User: The target is the putative mRNA interferase YoeB from Rhodanobacteraceae: MARSVKFTDEAWKDYQDWAEDKKTLKKINSLIKDAQRTPNEGLGNPHELSGDLAGFWSRSINKKDRLVYAFDDLCIDVVSCKFHYGDH

The starting binder is an antibody Fv: VH: EVQLVQSGAEVKKPGASVKVSCKASGYTFTDQRIHWVRQAPGQGLEWIGYINPHDGKTTYRRKFQGRVTMTADTSTSTVYMELSSLRSEDTAVYYCARAGPPTILGRPLGYWGQGTLVTVSS VL: DVQVTQSPSSLSASVGDRVTITCRSSQSVPKVFGYNLFSWYLHKPGKAPQLLIYEASNRLSGVPDRFSGSGSGTDFTLTISSLQPEDFATYYCQQRDGYTYTFGQGTKVEIK

Predicted complex (target, then binder):
Amino acid sequence: MARSVKFTDEAWKDYQDWAEDKKTLKKINSLIKDAQRTPNEGLGNPHELSGDLAGFWSRSINKKDRLVYAFDDLCIDVVSCKFHYGDH
Amino acid sequence: EVQLVQSGAEVKKPGASVKVSCKASGYTFTDQRIHWVRQAPGQGLEWIGYINPHDGKTTYRRKFQGRVTMTADTSTSTVYMELSSLRSEDTAVYYCARAGPPTILGRPLGYWGQGTLVTVSS
Amino acid sequence: DVQVTQSPSSLSASVGDRVTITCRSSQSVPKVFGYNLFSWYLHKPGKAPQLLIYEASNRLSGVPDRFSGSGSGTDFTLTISSLQPEDFATYYCQQRDGYTYTFGQGTKVEIK
């Protein structure tokens, strides 16, 4: 029994931006699938973010891009799946 | 179904301490912070702080630092808030609360306990 | 600490009236991934507070269409387009700033 997945509008745009990068999209999909089962541990070095982002979790897609999400027992909500200027 | 069930009303004298419990059910206890919010008679809601049951880390509003202690017992899925050196102005209904729905970015407080009246009187 | 001031502190209104409540923050409300960390709650005596609006303008599931929120920066507004009998309550705005949650002082909406 896996959690449902929800994308914010911004995260969905990020996801669509990866359409031509098959390798990265495959990595994103594997991180999402892993987070659906075990949202606070597993692939991509998951850790909770701090400050204004407290309550959100991050997993590494590659050196710069991160999957950022929140979760409960029923779903995960993906809020970003690419590096965004201003988030560093 | 997420539920937060609090301990019963308390009557205390000035200078004493009170410890209010909040038992959580219907979700994985260590995955979500528990907040405490109070409302004194005739006053608005006042956020006190929260505890993360996963690691026990707390954040308190400055006004309450030094007087409030929050703890979590993962074996009973229960959070405790202790407020010491009570004054009459600490008379209030104390609520525990959790963010919810937890998929919402702002982490607003969507799940609330029923409230615990603490009365501080001579 | 951030201070949040609601206006008005109280108001009297009739069923069917349009009601507007404003909150002003002493500092710009954080915006994360395009979302304002700002919410509205309803509170009735003897009951726990209820979340109505999150991210400044999004209604929680089950909240009627007559409730709407707007704003950014330091100024935020809750509007009830046509008051119903169940809407007489105290309304609170709430902002985040880092780890900290700050409520406005409340707006009591009473029957005229």

Where does it sit on the target?

Reply: It covers several strands and their neighbouring loops. The light chain meets the target loop from Ser50 to Ala54 and the hydrophobic Val68 and Val79. Heavy CDR-H3 lies against target Phe56 and Asp77, while CDR-H1 reaches target Asn40, Glu48, Phe71 and Asp73. Numbering is sequential along each chain. All structures and outcomes here come from a prediction model, so real binding may differ.

User: Heavy His54, in CDR-H2, has no steady contact with the target. What does His54→Arg do?

Reply: The variant is a better predicted binder and becomes the parent sequence, the one from which the next variant is made and against which it is judged. Arg54 rests against target Asn40, so the longer side chain probably spans a gap that histidine cannot.

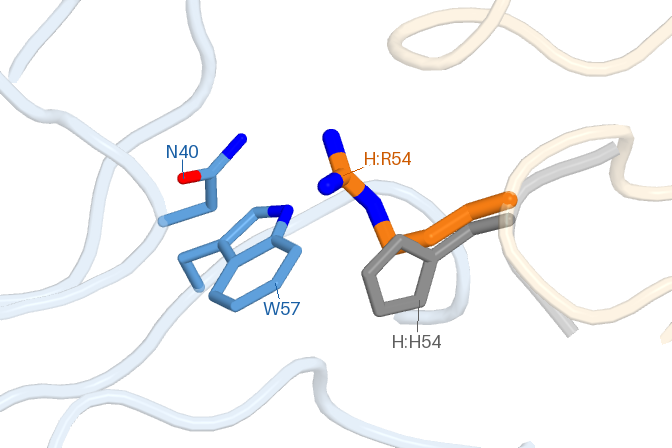
Heavy His54→Arg, with the old side chain in gray, the new one in orange, and target Asn40 and Trp57 in blue. The close-ups each come from a single predicted structure, whose polar contacts are dashed; the description keeps to bonds found in a majority of the models.

User: Heavy Thr28, in CDR-H1, hydrogen-bonds to target Asp73 through both backbone and side chain. What about Thr28→Pro?

Reply: That gives a poorer predicted binder, so Thr28 stays. The antibody can no longer be placed reliably on the target. Proline has neither a backbone NH nor a hydroxyl, which likely leaves Asp73 without its partner.

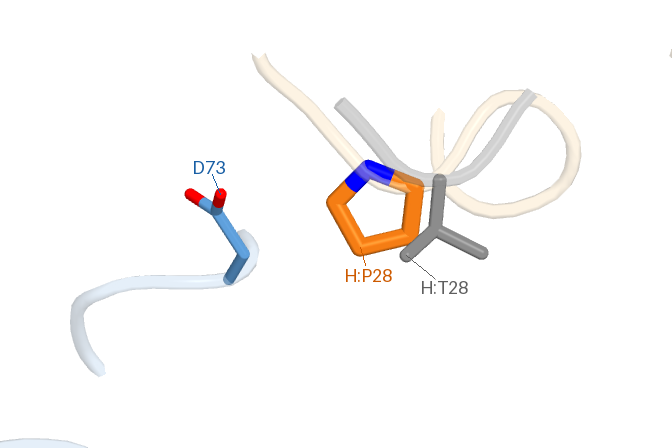
Heavy Thr28→Pro beside target Asp73.

User: In CDR-H3, heavy Arg107 only grazes target Ala54, Gly55, Phe56 and Ala70. How does Arg107→Asp fare?

Reply: It is a far poorer predicted binder, and the parent sequence keeps arginine. No trustworthy arrangement of the complex emerges. Such light contacts hardly explain so large a loss, but charge might: the site is rich in aspartates that could repel another carboxylate.

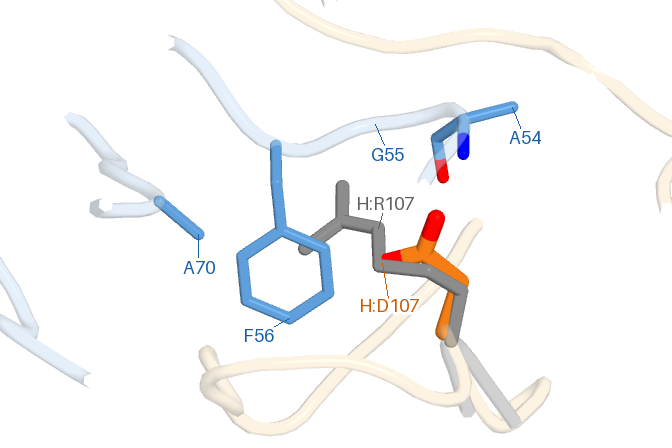
Heavy Arg107→Asp laid onto the parent's pose, with target Ala54, Gly55, Phe56 and Ala70.

User: Heavy Leu105, in the same loop, lies against target Phe56 and Val79. What happens with Leu105→Lys?

Reply: The result is a better predicted binder, and Lys105 is carried forward. Lysine keeps both contacts and adds a salt bridge to target Asp77. Elsewhere, light Phe33 gains target Phe56 and loses Ser80, and heavy Gln32 loses its hydrogen bond to the target Phe71 backbone. A hydrocarbon stem with a polar tip plausibly suits this border between hydrophobic and acidic surface.

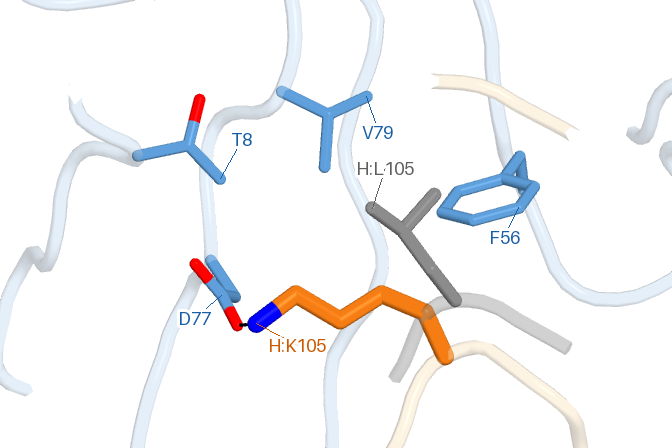
Heavy Leu105→Lys among target Thr8, Phe56, Asp77 and Val79.

User: With heavy Lys105 touching target Phe56, Asp77 and Val79, what does Lys105→Asn change?

Reply: Predicted binding is about the same, and lysine stays. Asparagine keeps only the Phe56 contact, so the salt bridge appears dispensable. What both residues may offer over leucine is a polar group at the edge of the hydrophobic patch.

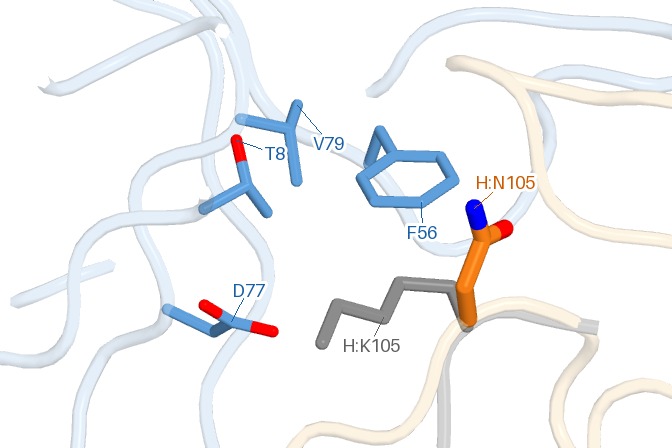
Heavy Lys105→Asn with target Thr8, Phe56, Asp77 and Val79.

User: Light Phe33, in CDR-L1, nestles among target Leu53, Phe56, Val68 and Val79. And Phe33→Asn?

Reply: This variant is a poorer predicted binder and is set aside. The antibody sits differently, with Asn33 just brushing target Glu48 and Gly55. A small amide presumably cannot replace an aromatic ring on that hydrophobic patch.

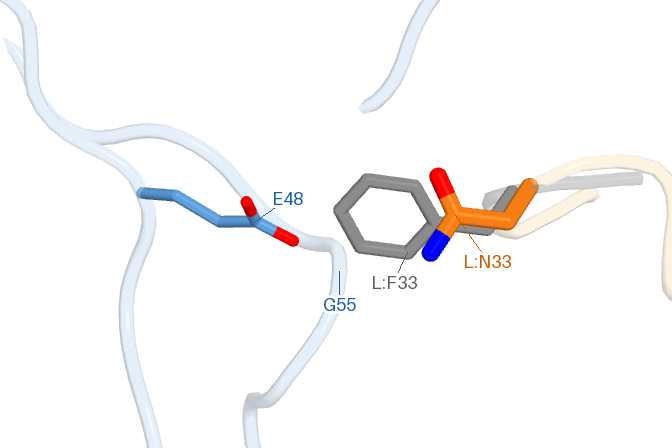
Light Phe33→Asn near target Glu48 and Gly55, with the parent laid onto the new pose.

User: Light Tyr99, in CDR-L3, covers target Ser50, Gly51 and Ala54 and hydrogen-bonds to the Gly51 backbone. What follows from Tyr99→Asn?

Reply: A poorer predicted binder, so tyrosine remains. Asn99 only skims Gly51 and Ala54, and the hydrogen bond is gone, although heavy Gln32 regains its bond to target Phe71. Asparagine is probably too short to engage this loop.

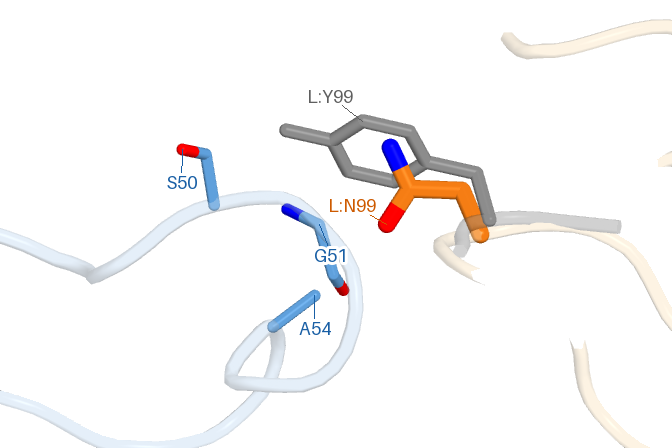
Light Tyr99→Asn next to target Ser50, Gly51 and Ala54.

User: Light Val32, in CDR-L1, presses on target Asp52, Leu53 and Phe56. How does Val32→Ala compare?

Reply: It makes a better predicted binder and joins the parent sequence. Alanine touches the same residues only lightly, and the bond from heavy Gln32 to the target Phe71 backbone returns. The smaller side chain may let the surrounding loops settle more comfortably.

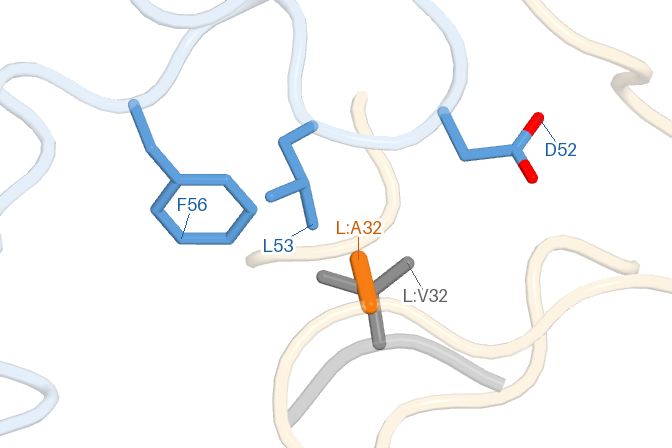
Light Val32→Ala facing target Asp52, Leu53 and Phe56.

User: Light Arg96, in CDR-L3, hydrogen-bonds to the backbone of target Gly51. What about Arg96→Asp?

Reply: The variant is a much poorer predicted binder, and Arg96 is retained. Its placement on the target is uncertain. An aspartate side chain cannot donate that hydrogen bond, and it likely puts negative charge near target Asp52.

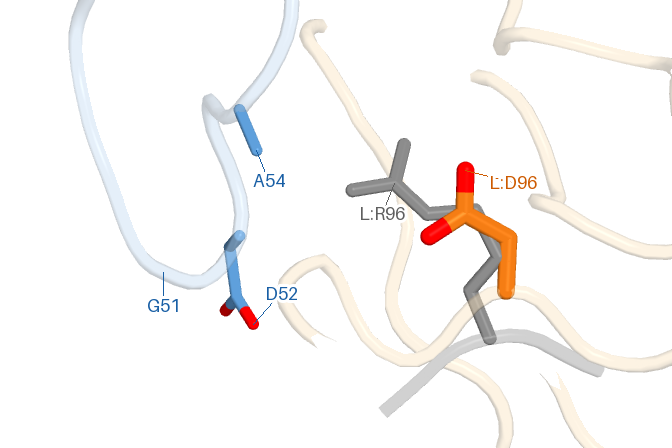
Light Arg96→Asp with target Gly51, Asp52 and Ala54.

User: Its neighbour, light Asp97, sits close to the like charge of target Asp52. Does Asp97→Glu matter?

Reply: The two are comparable predicted binders, so Asp97 stays. Glutamate makes only glancing contact with Asp52. Since the charge is unchanged, any repulsion probably changes little.

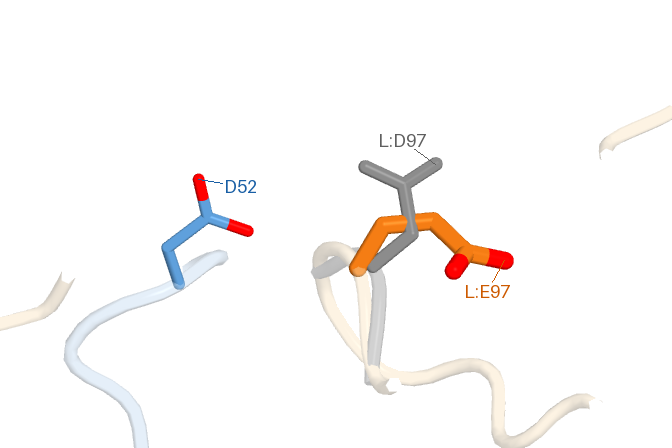
Light Asp97→Glu beside target Asp52.

User: Heavy Ile104, in CDR-H3, makes no consistent target contact. What does Ile104→Leu do?

Reply: It yields a better predicted binder, which becomes the parent sequence. Leucine has no steady contact either, and heavy Gln32 again loses its bond to target Phe71. The contacts do not explain the gain, though an effect on loop shape is possible.

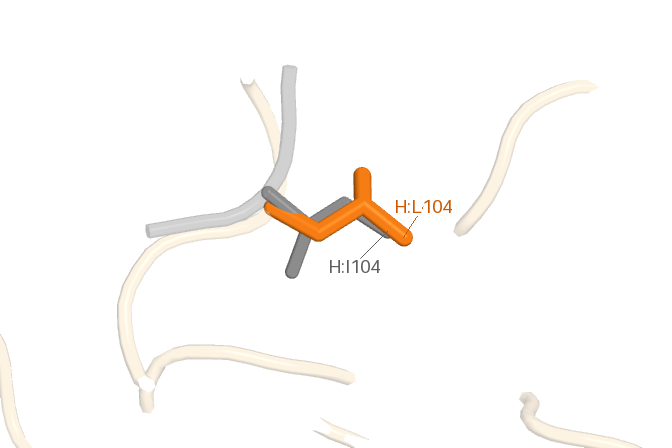
Heavy Ile104→Leu, with no target residue close enough to be drawn.

User: Light Phe33 now touches target Leu49 as well as Leu53, Phe56, Val68 and Val79. How does Phe33→Val fare?

Reply: It is a far poorer predicted binder, so phenylalanine stays. The model finds no dependable way to dock it. Valine is hydrophobic but short, and together with the asparagine variant this suggests that the patch needs the ring's size and reach.

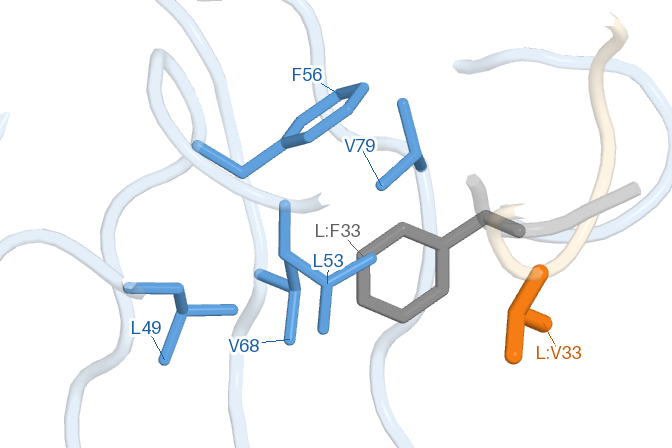
Light Phe33→Val laid onto the parent's pose, with target Leu49, Leu53, Phe56, Val68 and Val79.

User: Heavy Thr28 still bonds to target Asp73 through backbone and side chain. What happens with Thr28→Arg?

Reply: Predicted binding is essentially unchanged, and threonine is kept. Arginine loses the side-chain bond and approaches the like charge of target Arg3, but preserves the backbone bond. Set beside proline, this suggests that the backbone bond is the one that counts.

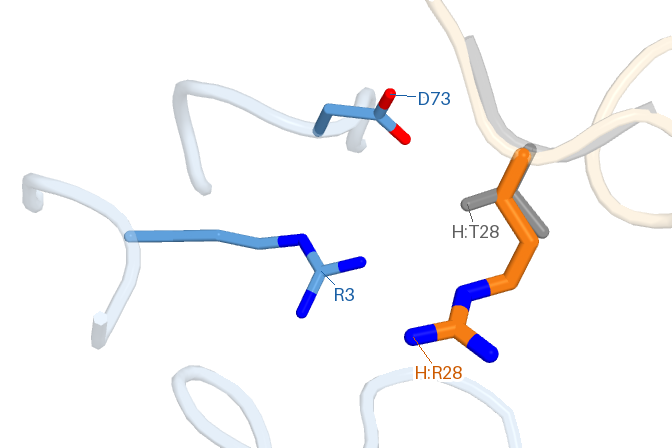
Heavy Thr28→Arg near target Arg3 and Asp73.

User: Light Gly98, in CDR-L3, makes a backbone hydrogen bond to target Asp52. And Gly98→Lys?

Reply: That substitution produces a far poorer predicted binder and is dropped. The backbone bond survives and lysine contacts target Gly51, while light Phe33 loses target Leu49. These changes seem small for such a loss. Perhaps the loop needs a backbone shape that favors glycine, or has little room for a side chain.

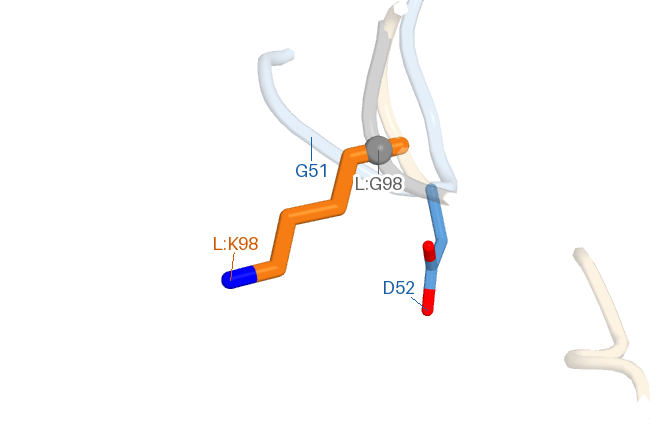
Light Gly98→Lys with target Gly51 and Asp52.

User: Light Tyr99 still lies over target Ser50, Gly51 and Ala54, bonded to the Gly51 backbone. What about Tyr99→His?

Reply: It is an equally good predicted binder, or nearly so, and the parent sequence keeps tyrosine. Histidine gives up the packing but holds the hydrogen bond, and light Phe33 loses target Leu49. Because asparagine loses that bond and fares worse, reaching Gly51 with a donor seems to be this position's main job.

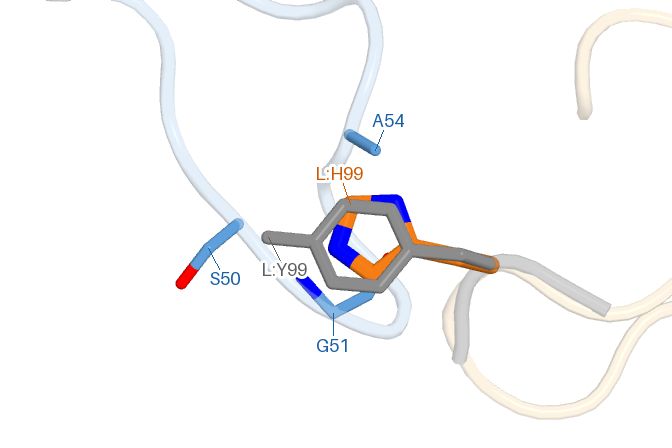
Light Tyr99→His next to target Ser50, Gly51 and Ala54.

User: Light Ala32 lightly touches target Asp52, Leu53 and Phe56. What does Ala32→Pro do?

Reply: The variant is a poorer predicted binder, so alanine remains. Proline rests on Leu53, but light Phe33 loses target Leu49 and heavy Thr103 loses target Asp77. Its rigid ring may shift the loop carrying Phe33, and like valine it may be too bulky here.

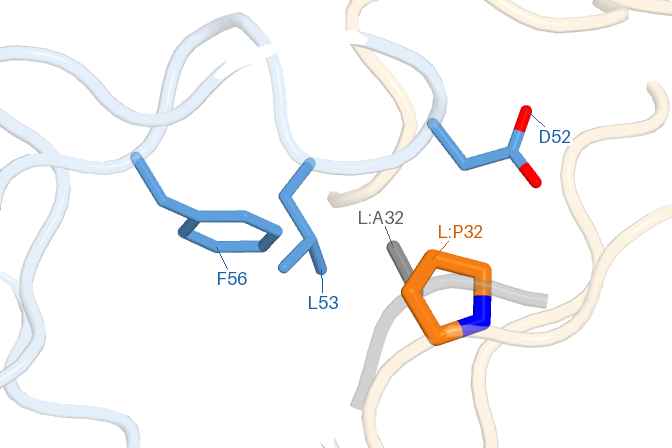
Light Ala32→Pro facing target Asp52, Leu53 and Phe56.

User: Which sequence comes out best overall?

Reply: The one combining heavy His54→Arg, Ile104→Leu and Leu105→Lys with light Val32→Ala. It is a far better predicted binder than the start, and its interface is modelled with confidence: VH: EVQLVQSGAEVKKPGASVKVSCKASGYTFTDQRIHWVRQAPGQGLEWIGYINPRDGKTTYRRKFQGRVTMTADTSTSTVYMELSSLRSEDTAVYYCARAGPPTLKGRPLGYWGQGTLVTVSS VL: DVQVTQSPSSLSASVGDRVTITCRSSQSVPKAFGYNLFSWYLHKPGKAPQLLIYEASNRLSGVPDRFSGSGSGTDFTLTISSLQPEDFATYYCQQRDGYTYTFGQGTKVEIK

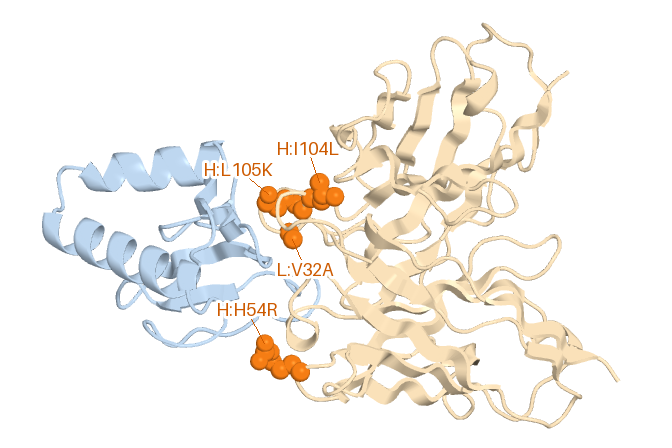
The whole final complex, with the target in pale blue, the binder in pale orange and the side chains that differ from the start as orange spheres.

User: What does this target want from a binder?

Reply: The predictions favor a large aromatic residue at light 33, seated on target Leu49, Leu53, Phe56, Val68 and Val79, with a small alanine beside it at light 32. Along target Gly51 and Asp52, they favor hydrogen bonds from light Arg96, the backbone of light Gly98, and tyrosine or histidine at light 99.

On the heavy chain, they favor a backbone at 28 that can bond to target Asp73, lysine or asparagine at 105, and arginine over aspartate at 107. Leucine at 104 is preferred for no visible reason. Arginine is preferred at 54, although its contact with target Asn40 does not persist in the final model. Heavy Arg33 pairs with target Glu48, and heavy Asp31, Pro102 and Thr103 also line the interface, but no variant tests them.

The predictions argue against replacing heavy Arg107 or light Arg96 with aspartate at this acidic site, shrinking light Phe33, shortening light Tyr99 to asparagine, putting a long side chain on light Gly98, and placing proline at heavy 28 or light 32.